Refining a minibinder against a fly syntaxin N-terminal domain-containing protein

The target is a syntaxin N-terminal domain-containing protein from Schizophora, possibly a single domain of it.

Target sequence: MFCAFVRRVCMQHAILIIEINSHVALFRDMLILVGQPRDCPELREKIRKLRRTCVETSKHMTHLIMTQLKRYVYLPFHF

Starting design, a 72-residue minibinder: MSIEEQLVEQASGLGKVAMRLAKTPEQKKEAEKLASDALSAASKVGEGNYEAYVEAHIKLLNFLQEVVDKLP

Co-folded model of the target and the binder:
């Protein structure tokens, strides 16, 4: 029971981390273009938007993880 | 590839970009610190401390944006 719960929580964390890595990889790749011929105001705005997405997704992951840990800690006390 | 290894690789890649974009000695010093913090936190995710990683990661992302905003 607890082993299955822990395994499911770890899989959920892995899925969220993969999503974050995808956004961050794109952000990194856009930053490579800064200071190069393709650098332009539109690129700079895409970089700003993607940073906000990366930050918001990272905060969401933290919230989900901390919420799951609190529920796991409280399970013994509710019996 | 483990989650820890993926986060370490990601932090390393962002750190390299930060060092390339940083122009002043102050920016380079901050880039090195933030990259080191993110790498250290990523290596400890297997111990369950995702919050430390996310905090270090967000600081590095925000630093990168600040550096970009100051470029011509």
């Amino acid at each position: 029971m607890f082993c299955a719960f822990v395994r499911r929580v770890c899989m959920q964390h892995a899925i969220l981390i993969i999503e974050i890595n995808s956004h961050v990889a794109l952000f990194r790749d856009m930053l490579i273009l800064v200071g190069q011929p393709r650098d332009c105001p539109e690129l700079r705005e895409k970089i700003r938007k993607l940073r906000r997405t990366c930050v918001e997704t990272s905060k969401h992951m933290t919230h989900l993880i901390m919420t799951q840990l609190k529920r796991y800690v409280y399970l013994p006390f509710h019996f | 590839m483990s989650i820890e290894e993926q986060l370490v690789e990601q932090a390393s890649g962002l750190g390299k970009v930060a060092m390339r974009l940083a122009k002043t000695p102050e920016q380079k010093k901050e880039a090195e610190k933030l990259a080191s913090d993110a790498l250290s936190a990523a290596s400890k995710v297997g111990e369950g401390n995702y919050e430390a990683y996310v905090e270090a990661h967000i600081k590095l992302l925000n630093f990168l944006q600040e550096v970009v905003d100051k470029l011509p």

Every structure and outcome here is computed from predicted models of the interface, not measured.

The starting design rests its first and third helices on a largely helical site. The first runs along target Ile17, Asn21, Val24 and Leu31. The third reaches from target Ile65 past Phe27 to a basic patch formed by target Arg44, Arg48 and Arg51. Each round alters the template, the best design so far. Residues belong to the binder unless marked as the target's.

Round 1. Leu7, which rests against target Ile17 from the first helix, changes to Phe. Binding after this change is predicted to be stronger, and the variant becomes the template. Phe7 keeps the same partner, while Leu14 gains contact with target Phe27. The larger ring probably covers this hydrophobic surface more fully.

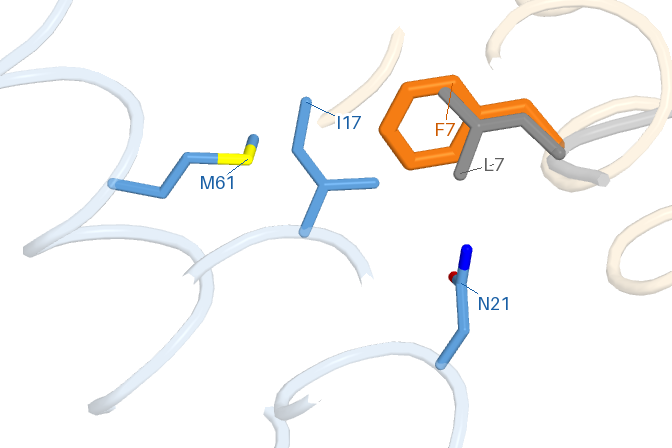
Leu7 to Phe beside target Ile17, Asn21 and Met61, with the old side chain gray, the new one orange and target residues blue. The close-ups each come from a single predicted structure, whose polar contacts are dashed; a bond that most other predictions lack is treated as absent in the text.

Round 2. Val68 changes to Glu. Late in the third helix, the valine touches target Val34 and makes a backbone hydrogen bond to target Arg44. Given this change, the model expects greatly diminished binding, so Val68 stays. Glu68 forms salt bridges with target Arg44 and Arg48, but Gln10, Leu14 and Glu51 all lose contacts. Pairing charges may not repay the cost of partly burying a carboxylate and disturbing the wider fit.

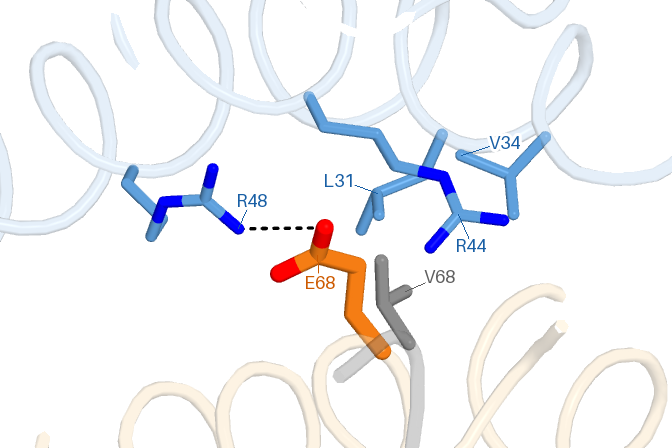
Val68 to Glu among target Leu31, Val34, Arg44 and Arg48.

Round 3. Glu47, a loop residue with no lasting target contact, changes to Ala. The variant is predicted to be about as effective a binder as the template, and is not kept. Ala47 also finds no steady partner, which probably explains the indifference.

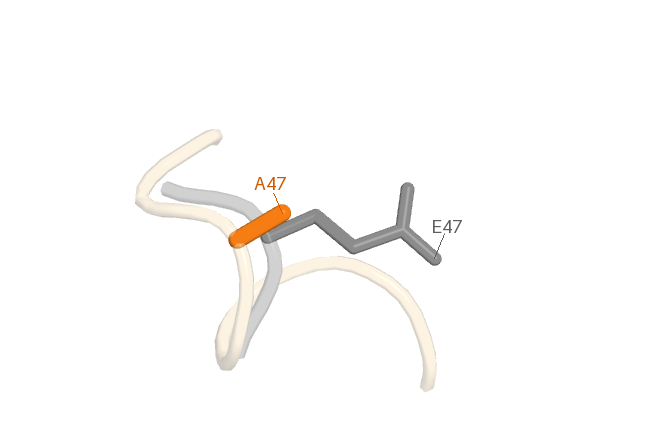
Glu47 to Ala, with no target residue near enough to show.

Round 4. The changes are Gly13 to Phe and Gln65 to Leu. Gly13, in the first helix, grazes target Arg28, while Gln65, in the third, lies against target Arg48 and Arg51. Predicted binding afterward is far weaker, and both are dropped. The variant cannot be placed reliably, so its contacts are unknown. A ring replacing glycine might crowd the interface, but either change could be responsible.

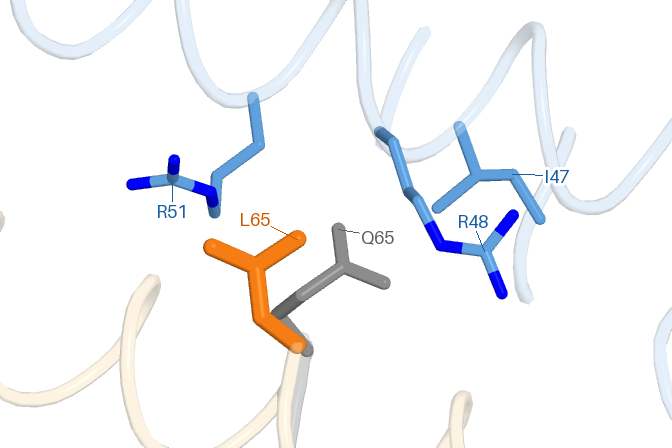
Gln65 to Leu, overlaid on the template's pose near target Ile47, Arg48 and Arg51.

Round 5. This round combines Glu4 to Arg, Glu47 to Ala, Gly48 to Glu and His57 to Arg. The two glutamates have no steady partners, Gly48 brushes target Met66 from the loop, and His57 meets target Val24 from the third helix. The model expects improved binding, and all four enter the template. Arg57 hydrogen-bonds to target Asn21 and Ser58, while Gln6 loses its bond to that asparagine. As the only new residue in steady contact, the long, polar Arg57 is the likeliest contributor, though it is not tested alone.

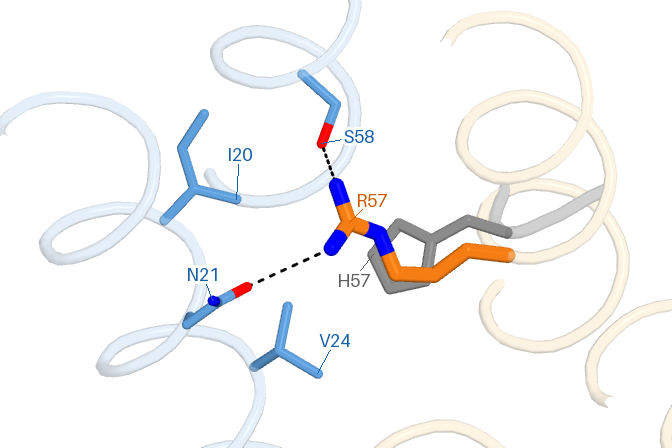
His57 to Arg beside target Ile20, Asn21, Val24 and Ser58.

Round 6. Val54, which sits against target Ser58 in the third helix's contact strip, changes to Ser. The result is modelled as a roughly equal binder, and Val54 remains. Ser54 hydrogen-bonds to target Thr62 and the backbone of target Ser58. These polar bonds seem to offset the lost hydrophobic contact without exceeding it.

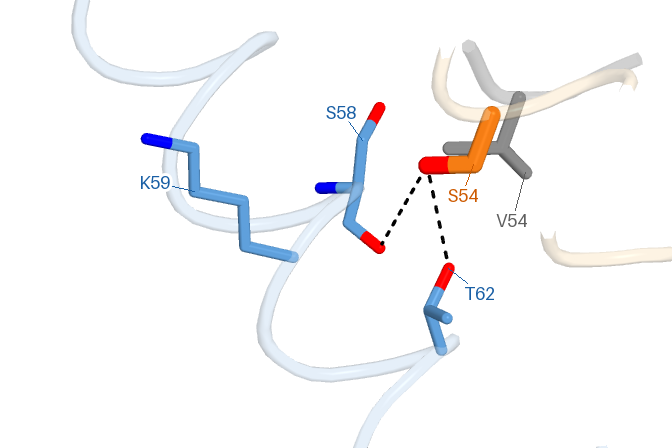
Val54 to Ser near target Ser58, Lys59 and Thr62.

Round 7. The changes are Phe7 to Ile, Glu51 to Lys, Gln65 to Ile and Val68 to Thr. In order, the old residues touch target Ile17, target Thr62, target Arg48 and Arg51, and target Val34 and Arg44. Computed binding is about the same, so the template stands. Ile65 adds target Phe27 and Ile47, and Lys51 adds target Met66, but Ile7 slips off target Ile17 and Thr68 keeps only its backbone bond to target Arg44 alongside contact with target Val34. Gains and losses may cancel.

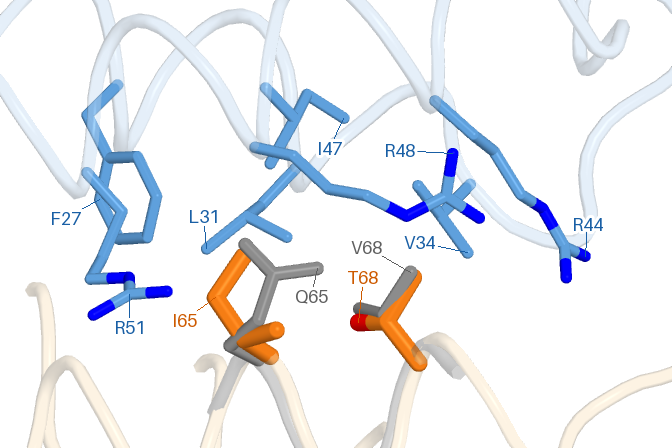
Gln65 to Ile and Val68 to Thr near target Phe27, Val34, Arg44, Ile47, Arg48 and Arg51.

Round 8. Glu51, touching target Thr62 from early in the third helix, changes to Ser. The model expects essentially unaltered binding, and Glu51 is retained. The shorter serine hardly reaches the threonine, suggesting that this contact contributes little.

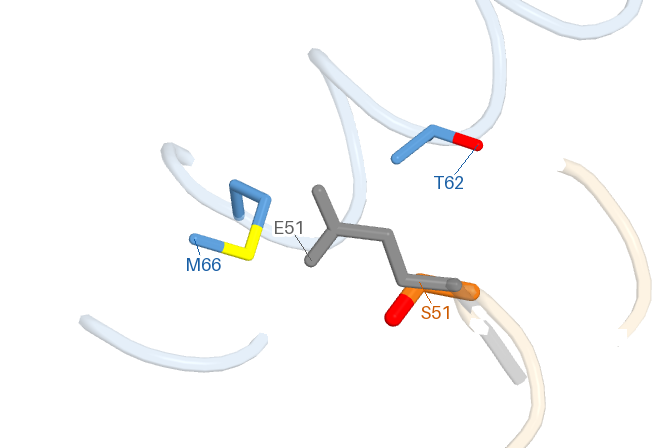
Glu51 to Ser beside target Thr62 and Met66.

Round 9. Leu14, a first-helix residue against target Val24, changes to Met. This variant is predicted to bind about as well as the template, and is set aside. Met14 also reaches target Phe27 and Arg28, while Gln6 replaces Gln10 in bonding to target Asn21. Either hydrophobic side chain appears to fill the space adequately.

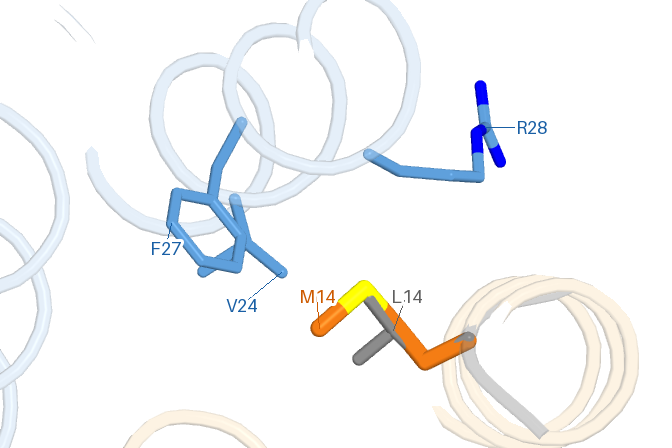
Leu14 to Met among target Val24, Phe27 and Arg28.

Round 10. The changes are Gln10 to Ala and Leu64 to Lys. Gln10 hydrogen-bonds to target Asn21 and touches target Val24, while Leu64 covers target Phe27 and Leu31 from the third helix. Binding after the pair is predicted to be much weaker, and neither is kept. No dependable bound arrangement emerges. Placing a charge on a hydrophobic patch is a plausible cause, although shortening residue 10 may also cost contact.

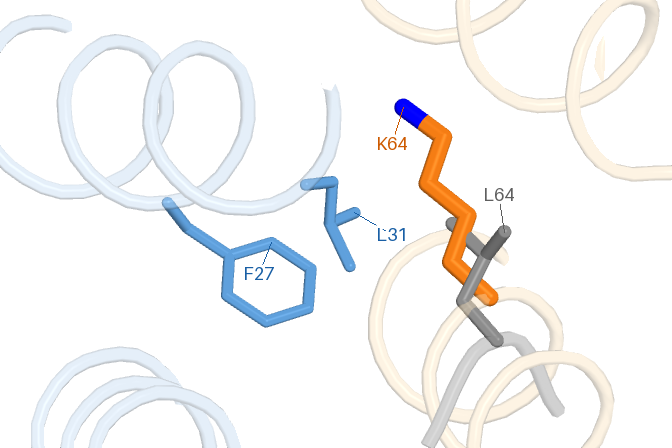
Leu64 to Lys beside target Phe27 and Leu31.

Round 11. This round brings Leu21 to Phe, Tyr50 to Met, Glu51 to Phe and Leu64 to Glu. Both leucines touch target Leu31, with Leu64 also on target Phe27. Tyr50 meets target Met61 and Ile65, and Glu51 meets target Thr62. The model expects sharply diminished binding, leaving the template unchanged. Both phenylalanines gain contacts, but Met50 loses target Met61 and Glu64 sits on the leucine's hydrophobic partners. Burying charge at position 64 is again a suspect, though not an isolated one.

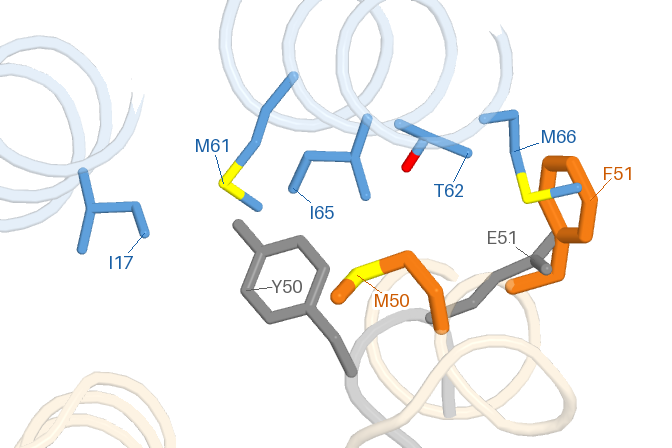
Tyr50 to Met and Glu51 to Phe near target Met61, Thr62, Ile65 and Met66.

Round 12. The changes are Gly13 to Gln, Val17 to Phe, Leu61 to Met and Gln65 to Tyr. Gly13 skims target Arg28, Val17 touches target Leu31, Leu61 meets target Phe27, and Gln65 lies along target Arg48 and Arg51. The variant is a far weaker binder in the prediction and is discarded. Gln13 hydrogen-bonds to target Arg28, and Phe17 and Met61 gain neighbors, yet Leu21, Arg57 and Val68 lose contacts. So much added bulk may keep the helices from seating properly.

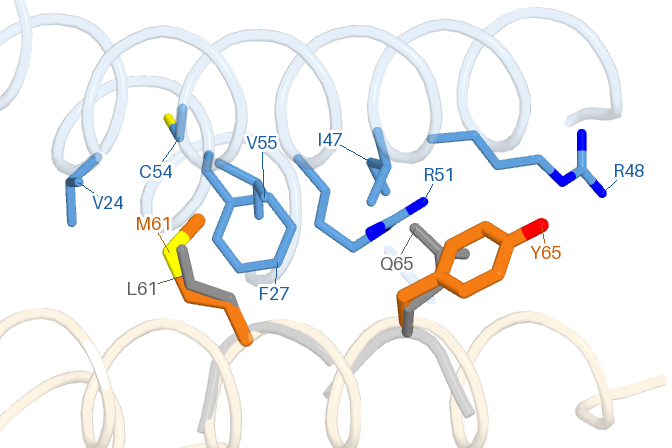
Leu61 to Met and Gln65 to Tyr near target Val24, Phe27, Arg48, Arg51 and Cys54.

Round 13. Arg4 to Glu, Phe7 to Leu, Ala47 to Glu and Arg57 to His restore starting residues. Of these positions, only Phe7, on target Ile17, and Arg57, bonded to target Asn21 and Ser58, have steady partners. Predicted binding afterward is weaker, so the template holds. Leu7 makes only glancing contact, and His57 returns to target Val24 without the hydrogen bonds. This supports, without separating, the apparent value of Phe7 and Arg57.

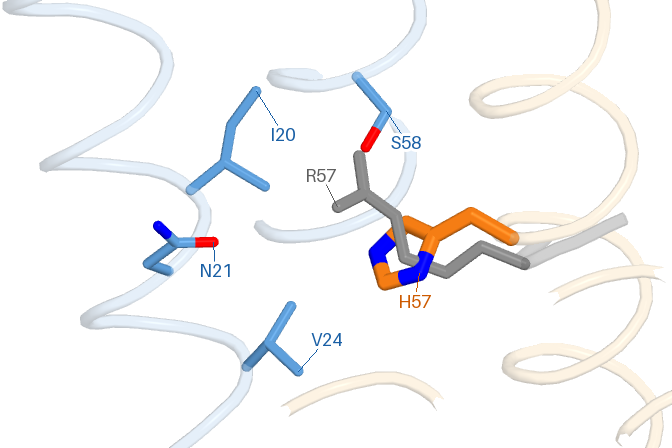
Arg57 to His beside target Ile20, Asn21, Val24 and Ser58.

Round 14. The changes are Gln10 to Leu and Leu64 to Ile. Gln10 bonds to target Asn21 and touches target Val24, and Leu64 rests on target Phe27 and Leu31. Given both, the model expects improved binding, and they join the template. Leu10 lies against target Asn21, Val24 and Ala25, while Gln6 takes over the hydrogen bond and Arg57 lets go of target Ser58. Ile64 keeps the same partners. Better hydrophobic coverage at position 10 is a likely reason, though Ile64 may share the credit.

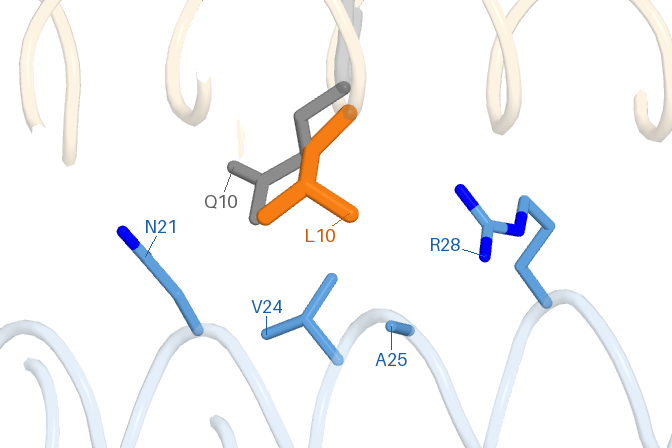
Gln10 to Leu among target Asn21, Val24, Ala25 and Arg28.

Round 15. This round combines Gln6 to Arg, Gly13 to Arg, Tyr50 to Ile and Leu71 to Lys. Gln6 bonds to target Asn21, and Tyr50 spans target Met61, Thr62, Ile65 and Phe77. Gly13 just reaches target Arg28, as Leu71 does target Val34 and Arg44. The variant is modelled as a much weaker binder and is not adopted. Lys71 gains contact, but Arg6 loses the bond, Arg13 approaches the like charge of target Arg28, and Ile50 touches only target Ile65 and Met66. Repulsion and lost contacts probably combine.

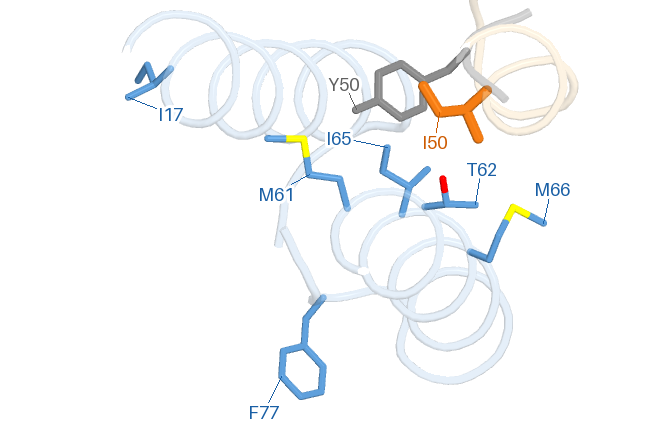
Tyr50 to Ile near target Met61, Thr62, Ile65, Met66 and Phe77.

Round 16. Ile58, against target Val55 and Lys59 from the middle of the third helix, changes to Val. Binding is computed to be about the same, and Ile58 stays. Val58 keeps only target Val55, so the extra reach to the lysine appears dispensable.

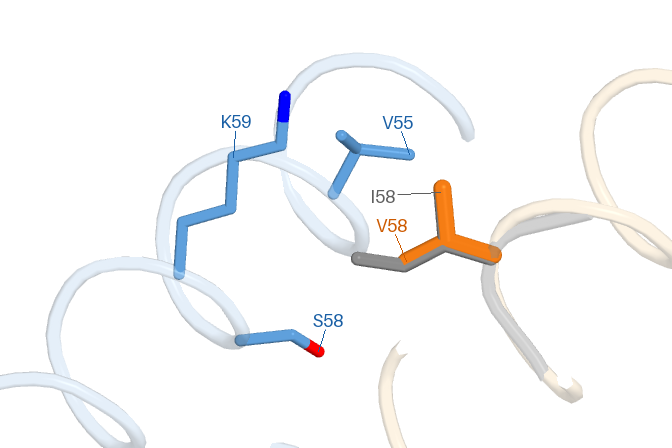
Ile58 to Val beside target Val55, Ser58 and Lys59.

Round 17. The changes are Ile3 to Leu, Leu10 to Glu, Arg20 to Phe and Ile58 to Tyr. Ile3 nestles among target Ala14, Ile17, Ile18 and Phe79, and Leu10 covers target Asn21, Val24 and Ala25. Arg20 bonds to the backbone of target Leu31, while Ile58 meets target Val55 and Lys59. The model expects severely diminished binding, and none is carried forward. With no trustworthy placement, contacts cannot explain this. Charge at position 10 and bulk at 58 are possible causes.

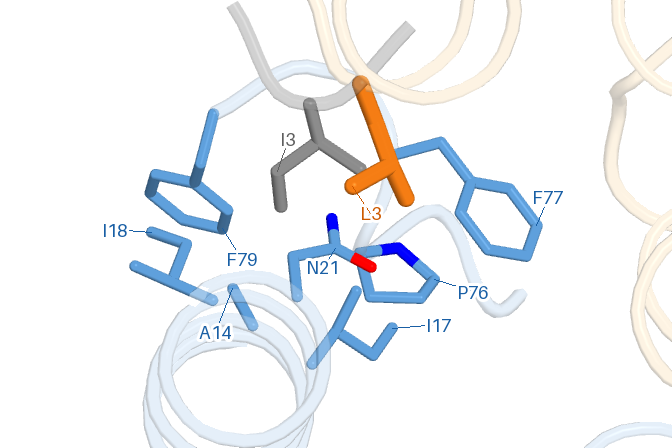
Ile3 to Leu, overlaid on the template's pose near target Ala14, Ile17, Ile18 and Phe79.

Round 18. The changes are Arg57 to Thr and Leu61 to Val. Arg57 bonds to target Asn21 and touches target Val24, while Leu61 rests on target Phe27. The variant is predicted to be a weaker binder, so the template is retained. Thr57 keeps target Val24 but loses the hydrogen bond, and Val61 touches target Phe27 and Arg51. The shorter side chains probably span the interface less well.

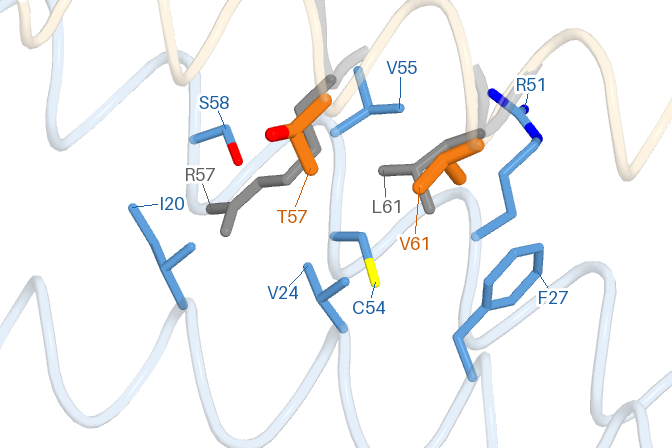
Leu61 to Val and Arg57 to Thr near target Val24, Phe27, Arg51 and Ser58.

The best design is the template from round 14, predicted to bind far better than the start. It carries Glu4 to Arg, Leu7 to Phe, Gln10 to Leu, Glu47 to Ala, Gly48 to Glu, His57 to Arg and Leu64 to Ile.

Final sequence: MSIREQFVELASGLGKVAMRLAKTPEQKKEAEKLASDALSAASKVGAENYEAYVEARIKLLNFIQEVVDKLP

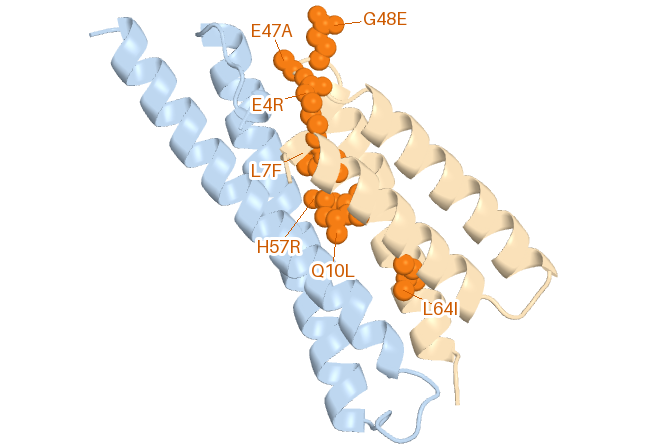
The final complex, with the target pale blue, the binder pale orange and side chains that differ from the start as orange spheres.

For this target, the predictions favor a hydrophobic stripe along the first helix: Ile3 and an aromatic Phe7 at target Ile17, Leu10 at target Val24, and Leu or Met at 14. Only Phe7 shows a benefit in isolation. On the third helix, they favor Tyr50 over target Met61 and Ile65, with Leu61 and an aliphatic residue at 64 against target Phe27. Polar contacts complete the modelled fit: Gln6 and a long Arg57 bond to target Asn21, Asn62 bonds to target Arg51, and Asp69 pairs with target Arg48. Positions 51, 54 and 58 tolerate smaller residues.

The predictions disfavor Glu at 68 despite the nearby arginines. Less certainly, because the changes come in groups, they also disfavor charge at 10 or 64, large residues in place of Gly13, smaller ones in place of Tyr50, and enlarging several interface residues at once.